The target is an ABM domain-containing protein from Oscillospiraceae, possibly just one domain of it. The site spans helices and neighbouring strands, and the binder is a 113-residue nanobody. Every structure and binding effect described here comes from computation, not experiment.

Target sequence: MLLLSVKYTARPGGGEKFVREITDSGILDAVRAEDGCISYDYYFSAESPDTVLLIEKWASPEQQEAHIQSAHMAELMNIKEKYILNTAVEKVVL

Starting nanobody: QVQLVESGGGLVQPGRSLRLSCAASGYTISNHRLAWYRQAPGKQRELVASIEELGFIYYADSVKGRFTISRDNGKNTVYLQMNSLKPEDTAVYYCNVNYNSYWGQGTQVTVSS

Predicted complex (target, then binder):
Amino acid sequence: MLLLSVKYTARPGGGEKFVREITDSGILDAVRAEDGCISYDYYFSAESPDTVLLIEKWASPEQQEAHIQSAHMAELMNIKEKYILNTAVEKVVL
Amino acid sequence: QVQLVESGGGLVQPGRSLRLSCAASGYTISNHRLAWYRQAPGKQRELVASIEELGFIYYADSVKGRFTISRDNGKNTVYLQMNSLKPEDTAVYYCNVNYNSYWGQGTQVTVSS
């Protein structure tokens, strides 16, 4: 099992807009329906809504690799470009 | 102190190639988004190519099939191979690491006959 922690720092006022656009575009539903997606959840920091945490769980590294090759990754990249100031990524094999 | 230093720009004729390099110091580029942006006079800066945090590679439609982004983690360097250059590619090219965190000073690419 693969766990990913992606911490986004968004532009001021951009954290909620970032998550809403991912949800409204249908990307979130599409990712959650992918083979091997155990969970894919966004969280806001208690100290700031512009600090957004994404926790991903995949059944295998191979299924997560297939996820990053999927057709909707370009749209996700475009949404990140609008709102995100920086990221920090951690990967844990469970 | 973090520095990103671009090189490899210049004046070339249409149809020729250039290879841009961006050497990072004071910051390890591994596991971070790497990108090249460009800005032509009077235009907004635009994303040209990126290697996203987990490995997805993006190209702007105007450069697909002509440009290749790559990295060498051992040299802490990101590259942009630019083939079949067109006058429309004339711009200052900027290396970028981790979105707004770090930017190079830019290197001029001029494509004209």
């Amino acid at each position: 099992m693969l766990l990913l922690s992606v911490k986004y720092t968004a532009r001021p006022g951009g954290g909620e807009k970032f998550v809403r656009e991912i949800t409204d575009s249908g990307i979130l539903d599409a990712v959650r329906a992918e083979d091997g997606c155990i969970s894919y959840d966004y969280y806001f920091s208690a100290e700031s809504p512009d600090t957004v945490l994404l926790i991903e769980k995949w059944a295998s590294p191979e299924q997560q690799e297939a996820h990053i090759q999927s057709a909707h990754m370009a749209e996700l990249m475009n949404i990140k470009e609008k709102y995100i100031l920086n990221t920090a990524v951690e990967k844990v094999v469970l | 102190q973090v520095q990103l230093v671009e090189s490899g720009g210049g004046l070339v004729q249409p149809g020729r190639s250039l290879r841009l390099s961006c050497a990072a110091s004071g910051y390890t580029i591994s596991n971070h988004r790497l990108a090249w942006y460009r800005q032509a006079p009077g235009k907004q800066r635009e994303l040209v190519a990126s290697i996203e945090e987990l490995g997805f590679i993006y190209y702007a439609d105007s450069v697909k099939g002509r440009f290749t982004i790559s990295r060498d983690n051992g040299k802490n360097t990101v590259y942009l191979q630019m083939n079949s250059l067109k006058p429309e590619d004339t711009a200052v090219y900027y290396c970028n690491v981790n979105y707004n965190s770090y930017w190079g000073q830019g290197t001029q690419v001029t494509v004209s006959s």

The target's helices offer a nonpolar patch (I68, M73, A74, M77) and two charges (K80, E81), while its strands expose L4, L85, N86, T87 and V89. The nanobody's CDR2 covers the patch and K80, CDR1 reaches E81, and CDR3 runs along L85 to T87. Numbering is sequential along each chain, with no antibody scheme. Replacements are always in the binder, and each variant is made from and compared with the template, the best design so far.

## Positions 56 and 100

What does F56Y/N100K do? It is expected to enhance affinity, and becomes the template. In CDR2, Y56 keeps the ring's contacts with target M73 and A74 and also reaches I68. In CDR3, K100 lies against target L85 and forms the same backbone hydrogen bond as N100. The wider coverage may help, but neither replacement can be credited alone.

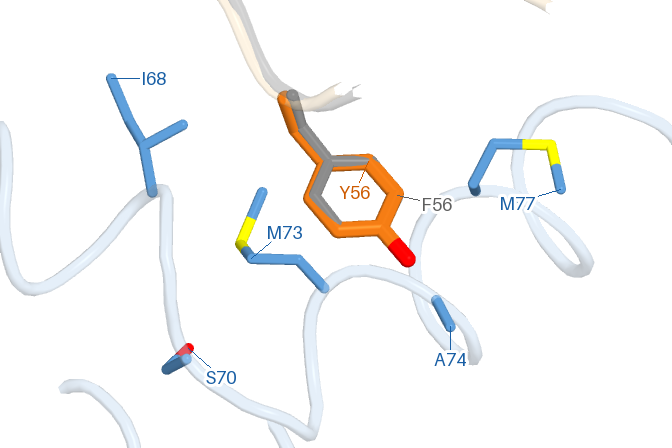
F56Y near target I68, M73, A74 and M77, with the old side chain gray, the new one orange and target residues blue. These views use one predicted model apiece and draw its polar contacts as dashes; the text goes by what most predictions agree on, which may be fewer bonds.

## Positions 54 and 55

How does L54M/G55A fare? It is predicted to bind far more weakly. In CDR2, M54 keeps leucine's contacts with target L4 and I68 and adds V89, while position 55 only grazes I68 either way. These contacts do not explain the drop, though the loop may need glycine's backbone freedom.

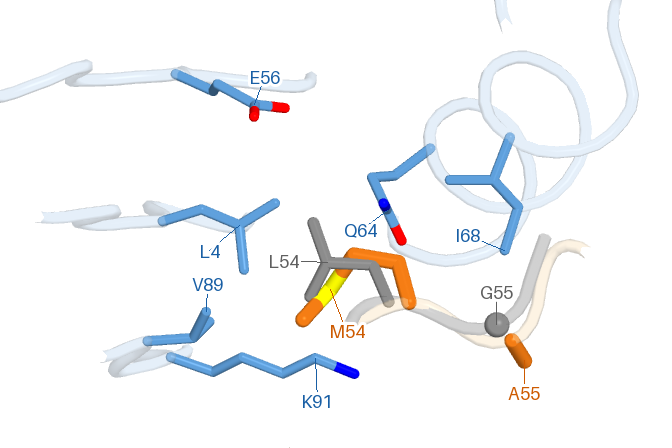
L54M/G55A with target L4, I68 and V89.

## Positions 31 and 52

What follows from N31E/E52Q? Binding is much less likely, by the model, which finds no reliable pose. N31 in CDR1 only brushes target V89, whereas E52 in CDR2 rests on M77 and forms a salt bridge with K80. Neutral glutamine cannot keep that charge pair, a plausible cause, although N31E may contribute.

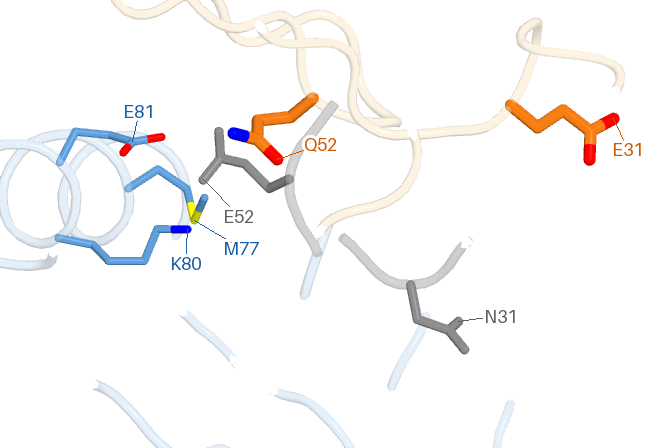
N31E/E52Q with target M77, K80 and E81.

## Position 50

Does S50G make a difference? Predicted affinity is about unchanged, and the template stays. S50 in CDR2 has only a glancing contact with target M77, and glycine has no lasting contact, so the serine side chain seems to add little.

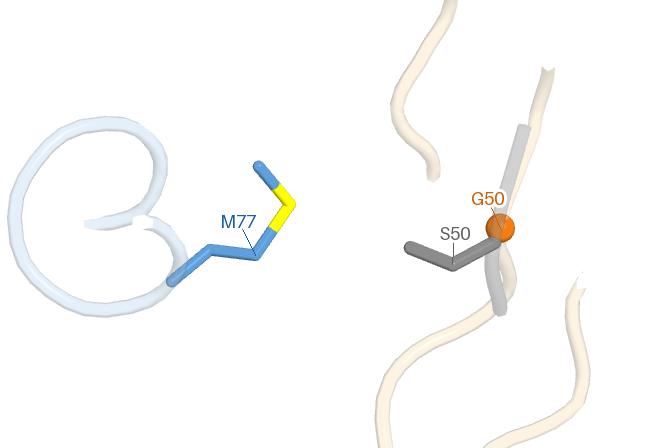
S50G beside target M77.

## Position 99

What is the effect of Y99M? The variant is predicted to bind about as well, and is not adopted. Y99 in CDR3 hydrogen-bonds to target K80 and lies over I84 to T87. Methionine gives up that bond and the T87 contact but still rests on K80 and I84 to N86, while binder K100 gains a salt bridge with target E81. The gain may offset the losses.

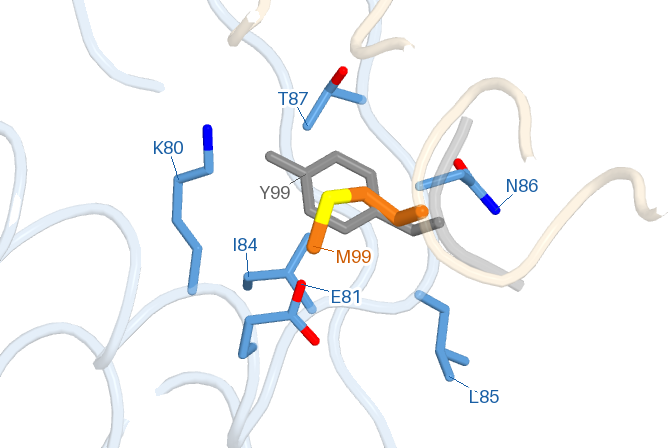
Y99M with target K80, E81 and I84 to T87.

## Positions 52 and 56

How does E52D/Y56F compare? It is predicted to improve binding, and the template now carries E52D/N100K, with phenylalanine restored at 56. The shorter D52 keeps the salt bridge with target K80 but leaves M77, which F56 picks up in place of I68. Binder E53 loses its hydrogen bond to target T87, and binder L54 comes away from L4 and I68. CDR2 may settle better around M77 and K80, but the contacts give no clear reason for a gain.

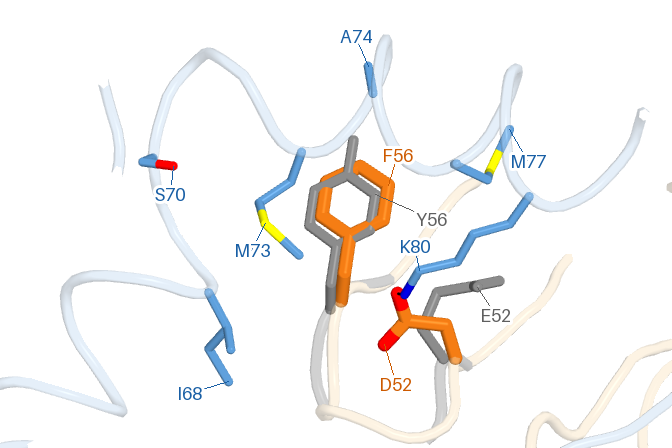
E52D/Y56F with target I68, M73, A74, M77 and K80.

## Positions 55 and 56

What happens with G55A/F56W? It is expected to reduce affinity sharply, and no dependable complex emerges. In the template, G55 skims target I68 and F56 sits on M73, A74 and M77. Tryptophan may be too bulky for this patch, or alanine may strain the loop.

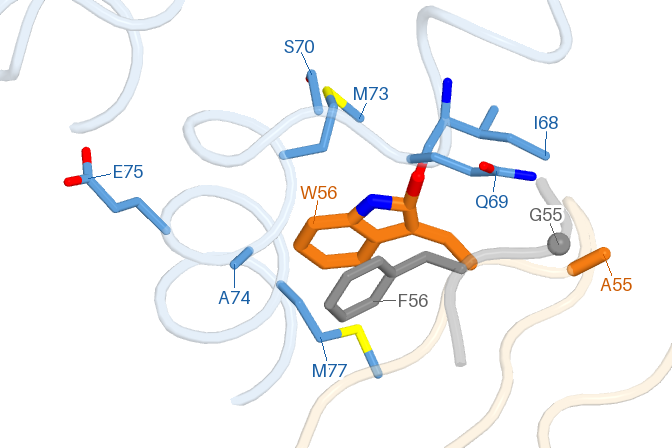
G55A/F56W with target I68, M73, A74 and M77.

## Positions 53 and 101

Where does E53K/S101T lead? It is predicted to impair binding severely, leaving the pose uncertain. E53 in CDR2 pairs with target K80 and touches V89, while S101 in CDR3 barely meets L85 and N86. Reversing the charge would set one lysine against another, making E53K the likelier culprit.

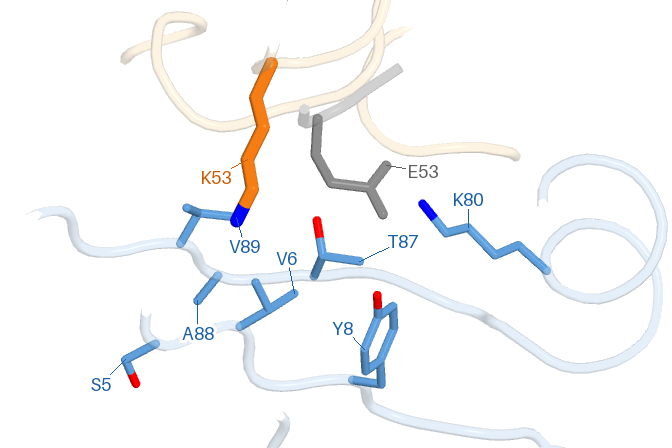
E53K overlaid on the template's pose, near target K80, T87 and V89.

## Positions 32 and 99

What does H32F/Y99M bring? By the model, it is far less likely to bind and has no settled pose. H32 in CDR1 only grazes target T87, while Y99 now covers K80, E81 and I84 to T87. Y99M alone was neutral on an earlier template, so suspicion falls on the larger, nonpolar F32 or on the combination.

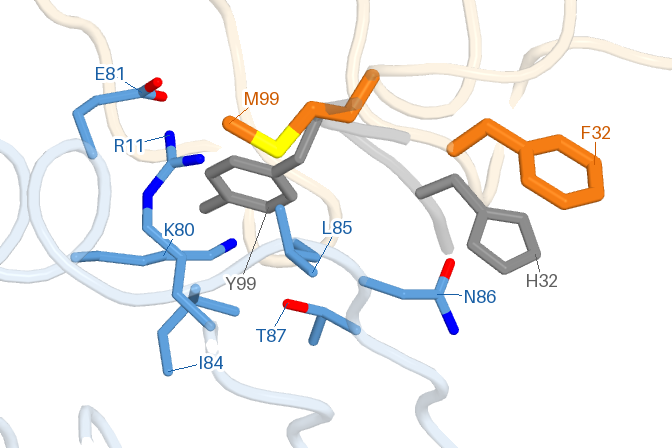
H32F/Y99M with target K80, E81 and I84 to T87.

## Positions 52 and 56 again

How does D52G/F56S perform? Much weaker binding is predicted, with no trustworthy pose. Glycine removes the acid paired with target K80, and serine removes the ring covering M73, A74 and M77. CDR2 thus gives up both a salt bridge and nonpolar packing, and either could account for the result.

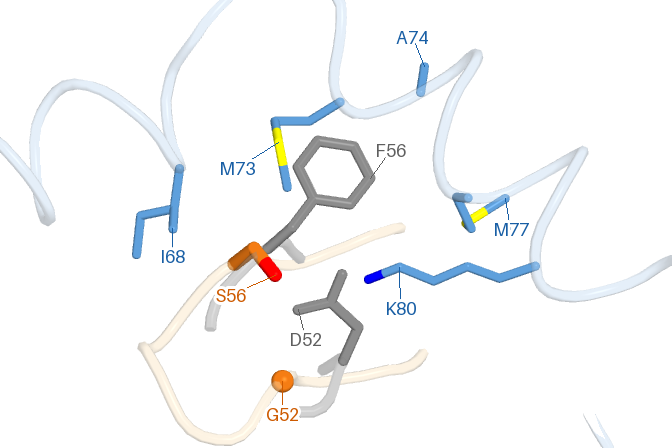
D52G/F56S overlaid on the template's pose, near target M73, A74, M77 and K80.

## Positions 33 and 58

What comes of R33L/Y58D? A large reduction in affinity is expected, and the model cannot place the binder reliably. R33 in CDR1 forms a salt bridge with target E81, which leucine cannot do. Y58 in CDR2 rests on target M77, a poor partner for a short, charged aspartate. Both changes may contribute.

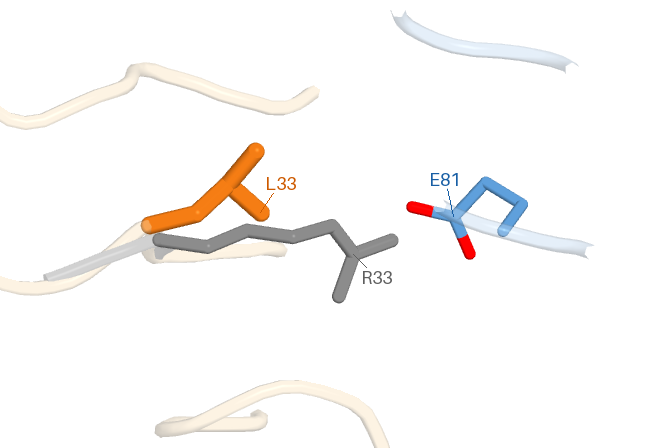
R33L overlaid on the template's pose, beside target E81.

## Positions 55 and 101

Does G55A/S101N change the picture? It is predicted to bind far more weakly, with no convincing pose. G55 is only just in reach of target I68, and S101 of L85 and N86, so lost contacts explain little. G55A has now appeared in three large predicted losses, which suggests the loop needs glycine, though it is never tested alone.

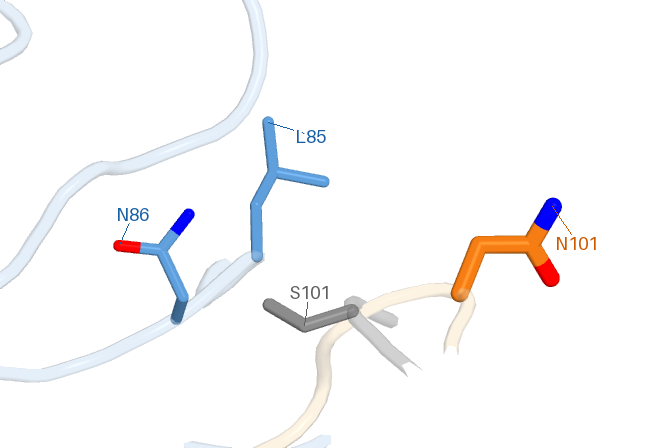
S101N overlaid on the template's pose, near target L85 and N86.

## Position 32

What does H32N do? It is expected to enhance affinity, and joins E52D/N100K in the template. Both histidine and asparagine merely brush target T87, so the contacts do not explain the gain. A smaller polar residue may suit CDR1 better, which would also fit the poor showing of the F32 variant.

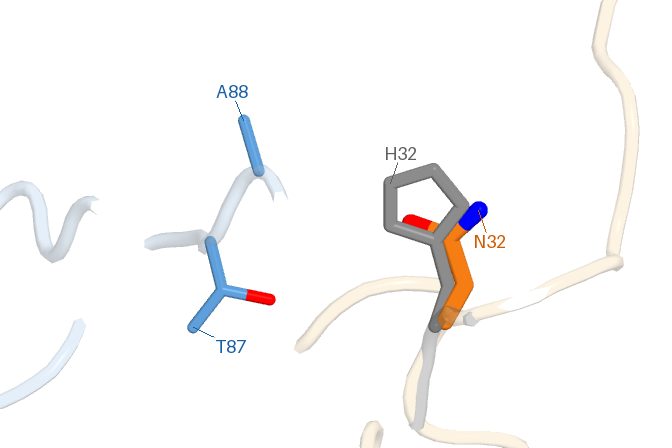
H32N near target T87 and A88.

## Position 58

How does Y58R fare? It is predicted to impair binding. Arginine stays against target M77 and adds a hydrogen bond to N78, and binder D52 regains contact with M77. An aromatic ring probably suits the methionine better than a flexible, charged chain, and an exposed hydrogen bond may repay little.

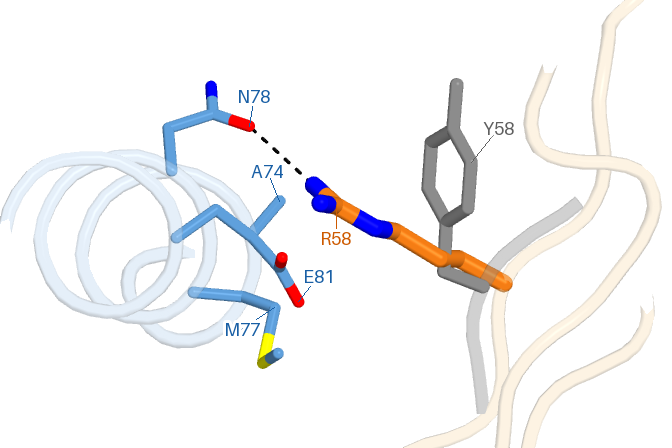
Y58R with target A74, M77, N78 and E81.

## Positions 53 and 56

What is the result of E53D/F56Y? This variant is less likely to bind, by the model. D53 keeps the salt bridge with target K80 and the V89 contact, and adds T87. Y56 covers the same M73, A74 and M77 as phenylalanine, this time without I68. No contact at either position is lost, so the cause is unclear.

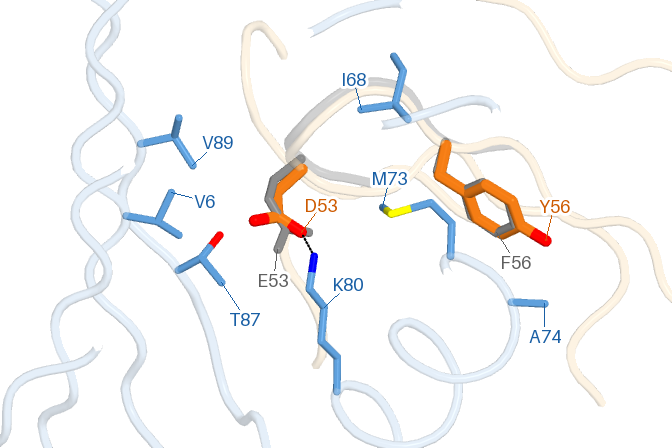
E53D/F56Y with target M73, A74, K80, T87 and V89.

## Positions 56 and 58

What happens with F56D/Y58E? Predicted affinity falls steeply, and no reliable pose remains. The two rings together cover target M73, A74 and M77. Acids in their place would have to shed water to lie on a nonpolar surface, which probably explains the loss.

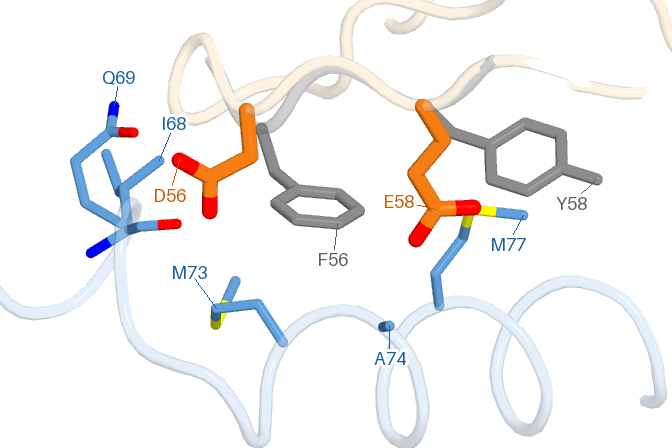
F56D/Y58E overlaid on the template's pose, near target M73, A74 and M77.

## Position 98

How does N98V compare? It is predicted to bind much more weakly, and its pose is unresolved. N98 in CDR3 lies against target N86 and hydrogen-bonds to both the backbone and side chain of T87. Valine is similar in size but its side chain cannot form hydrogen bonds, so those bonds are probably what matters.

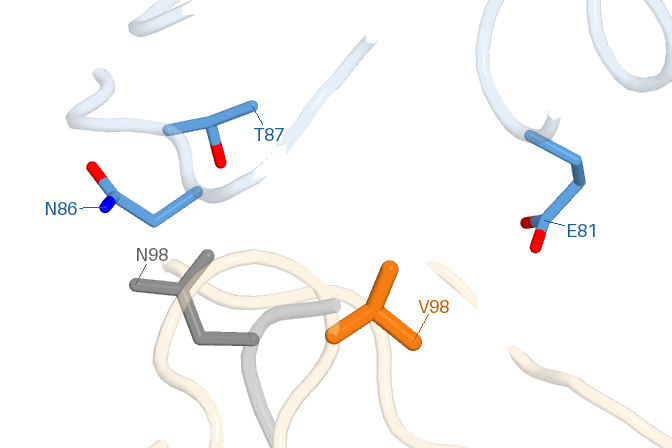
N98V overlaid on the template's pose, near target N86 and T87.

## What this target wants

The best design overall is H32N/E52D/N100K. It is predicted to bind far more tightly than the starting nanobody, with a confidently modelled interface.

Final nanobody: QVQLVESGGGLVQPGRSLRLSCAASGYTISNNRLAWYRQAPGKQRELVASIDELGFIYYADSVKGRFTISRDNGKNTVYLQMNSLKPEDTAVYYCNVNYKSYWGQGTQVTVSS

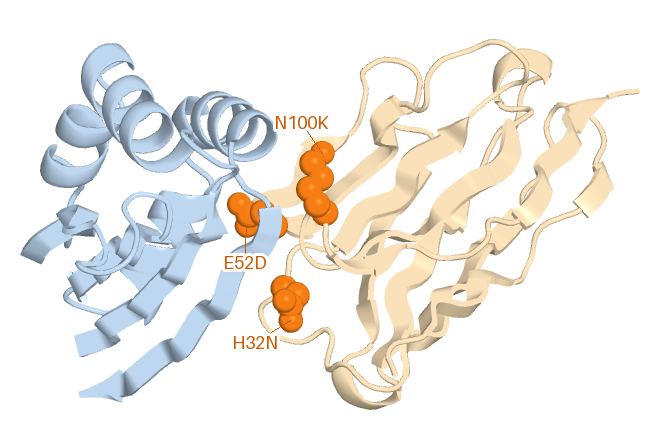
The whole final complex, with the target pale blue, the binder pale orange and side chains that differ from the start as orange spheres.

On the helices, the predictions favor aromatic rings at binder positions 56 and 58, covering target M73, A74 and M77, as F56 and Y58 do. They also favor complementary charges: binder D52 and E53 facing target K80, and binder R33 facing target E81. Most of this evidence comes from paired replacements, so individual contributions are inferred.

Along the strand, the predictions favor binder N98 for its hydrogen bonds to target T87, and a large side chain at 99, tyrosine or possibly methionine, over target I84 to N86. Position 100 holds target L85 through a backbone hydrogen bond with either asparagine or lysine. At the edge, the small, polar N32 is preferred, and binder position 50 tolerates glycine.

The predictions argue against removing or reversing the charges that face target K80 and E81, putting charged or small polar residues on the methionine patch, and making binder position 98 nonpolar. Bulkier residues at binder positions 32 and 55, and tryptophan at 56, are also suspect. Extra contacts are no guarantee, since several variants gain them and are still predicted to bind more weakly.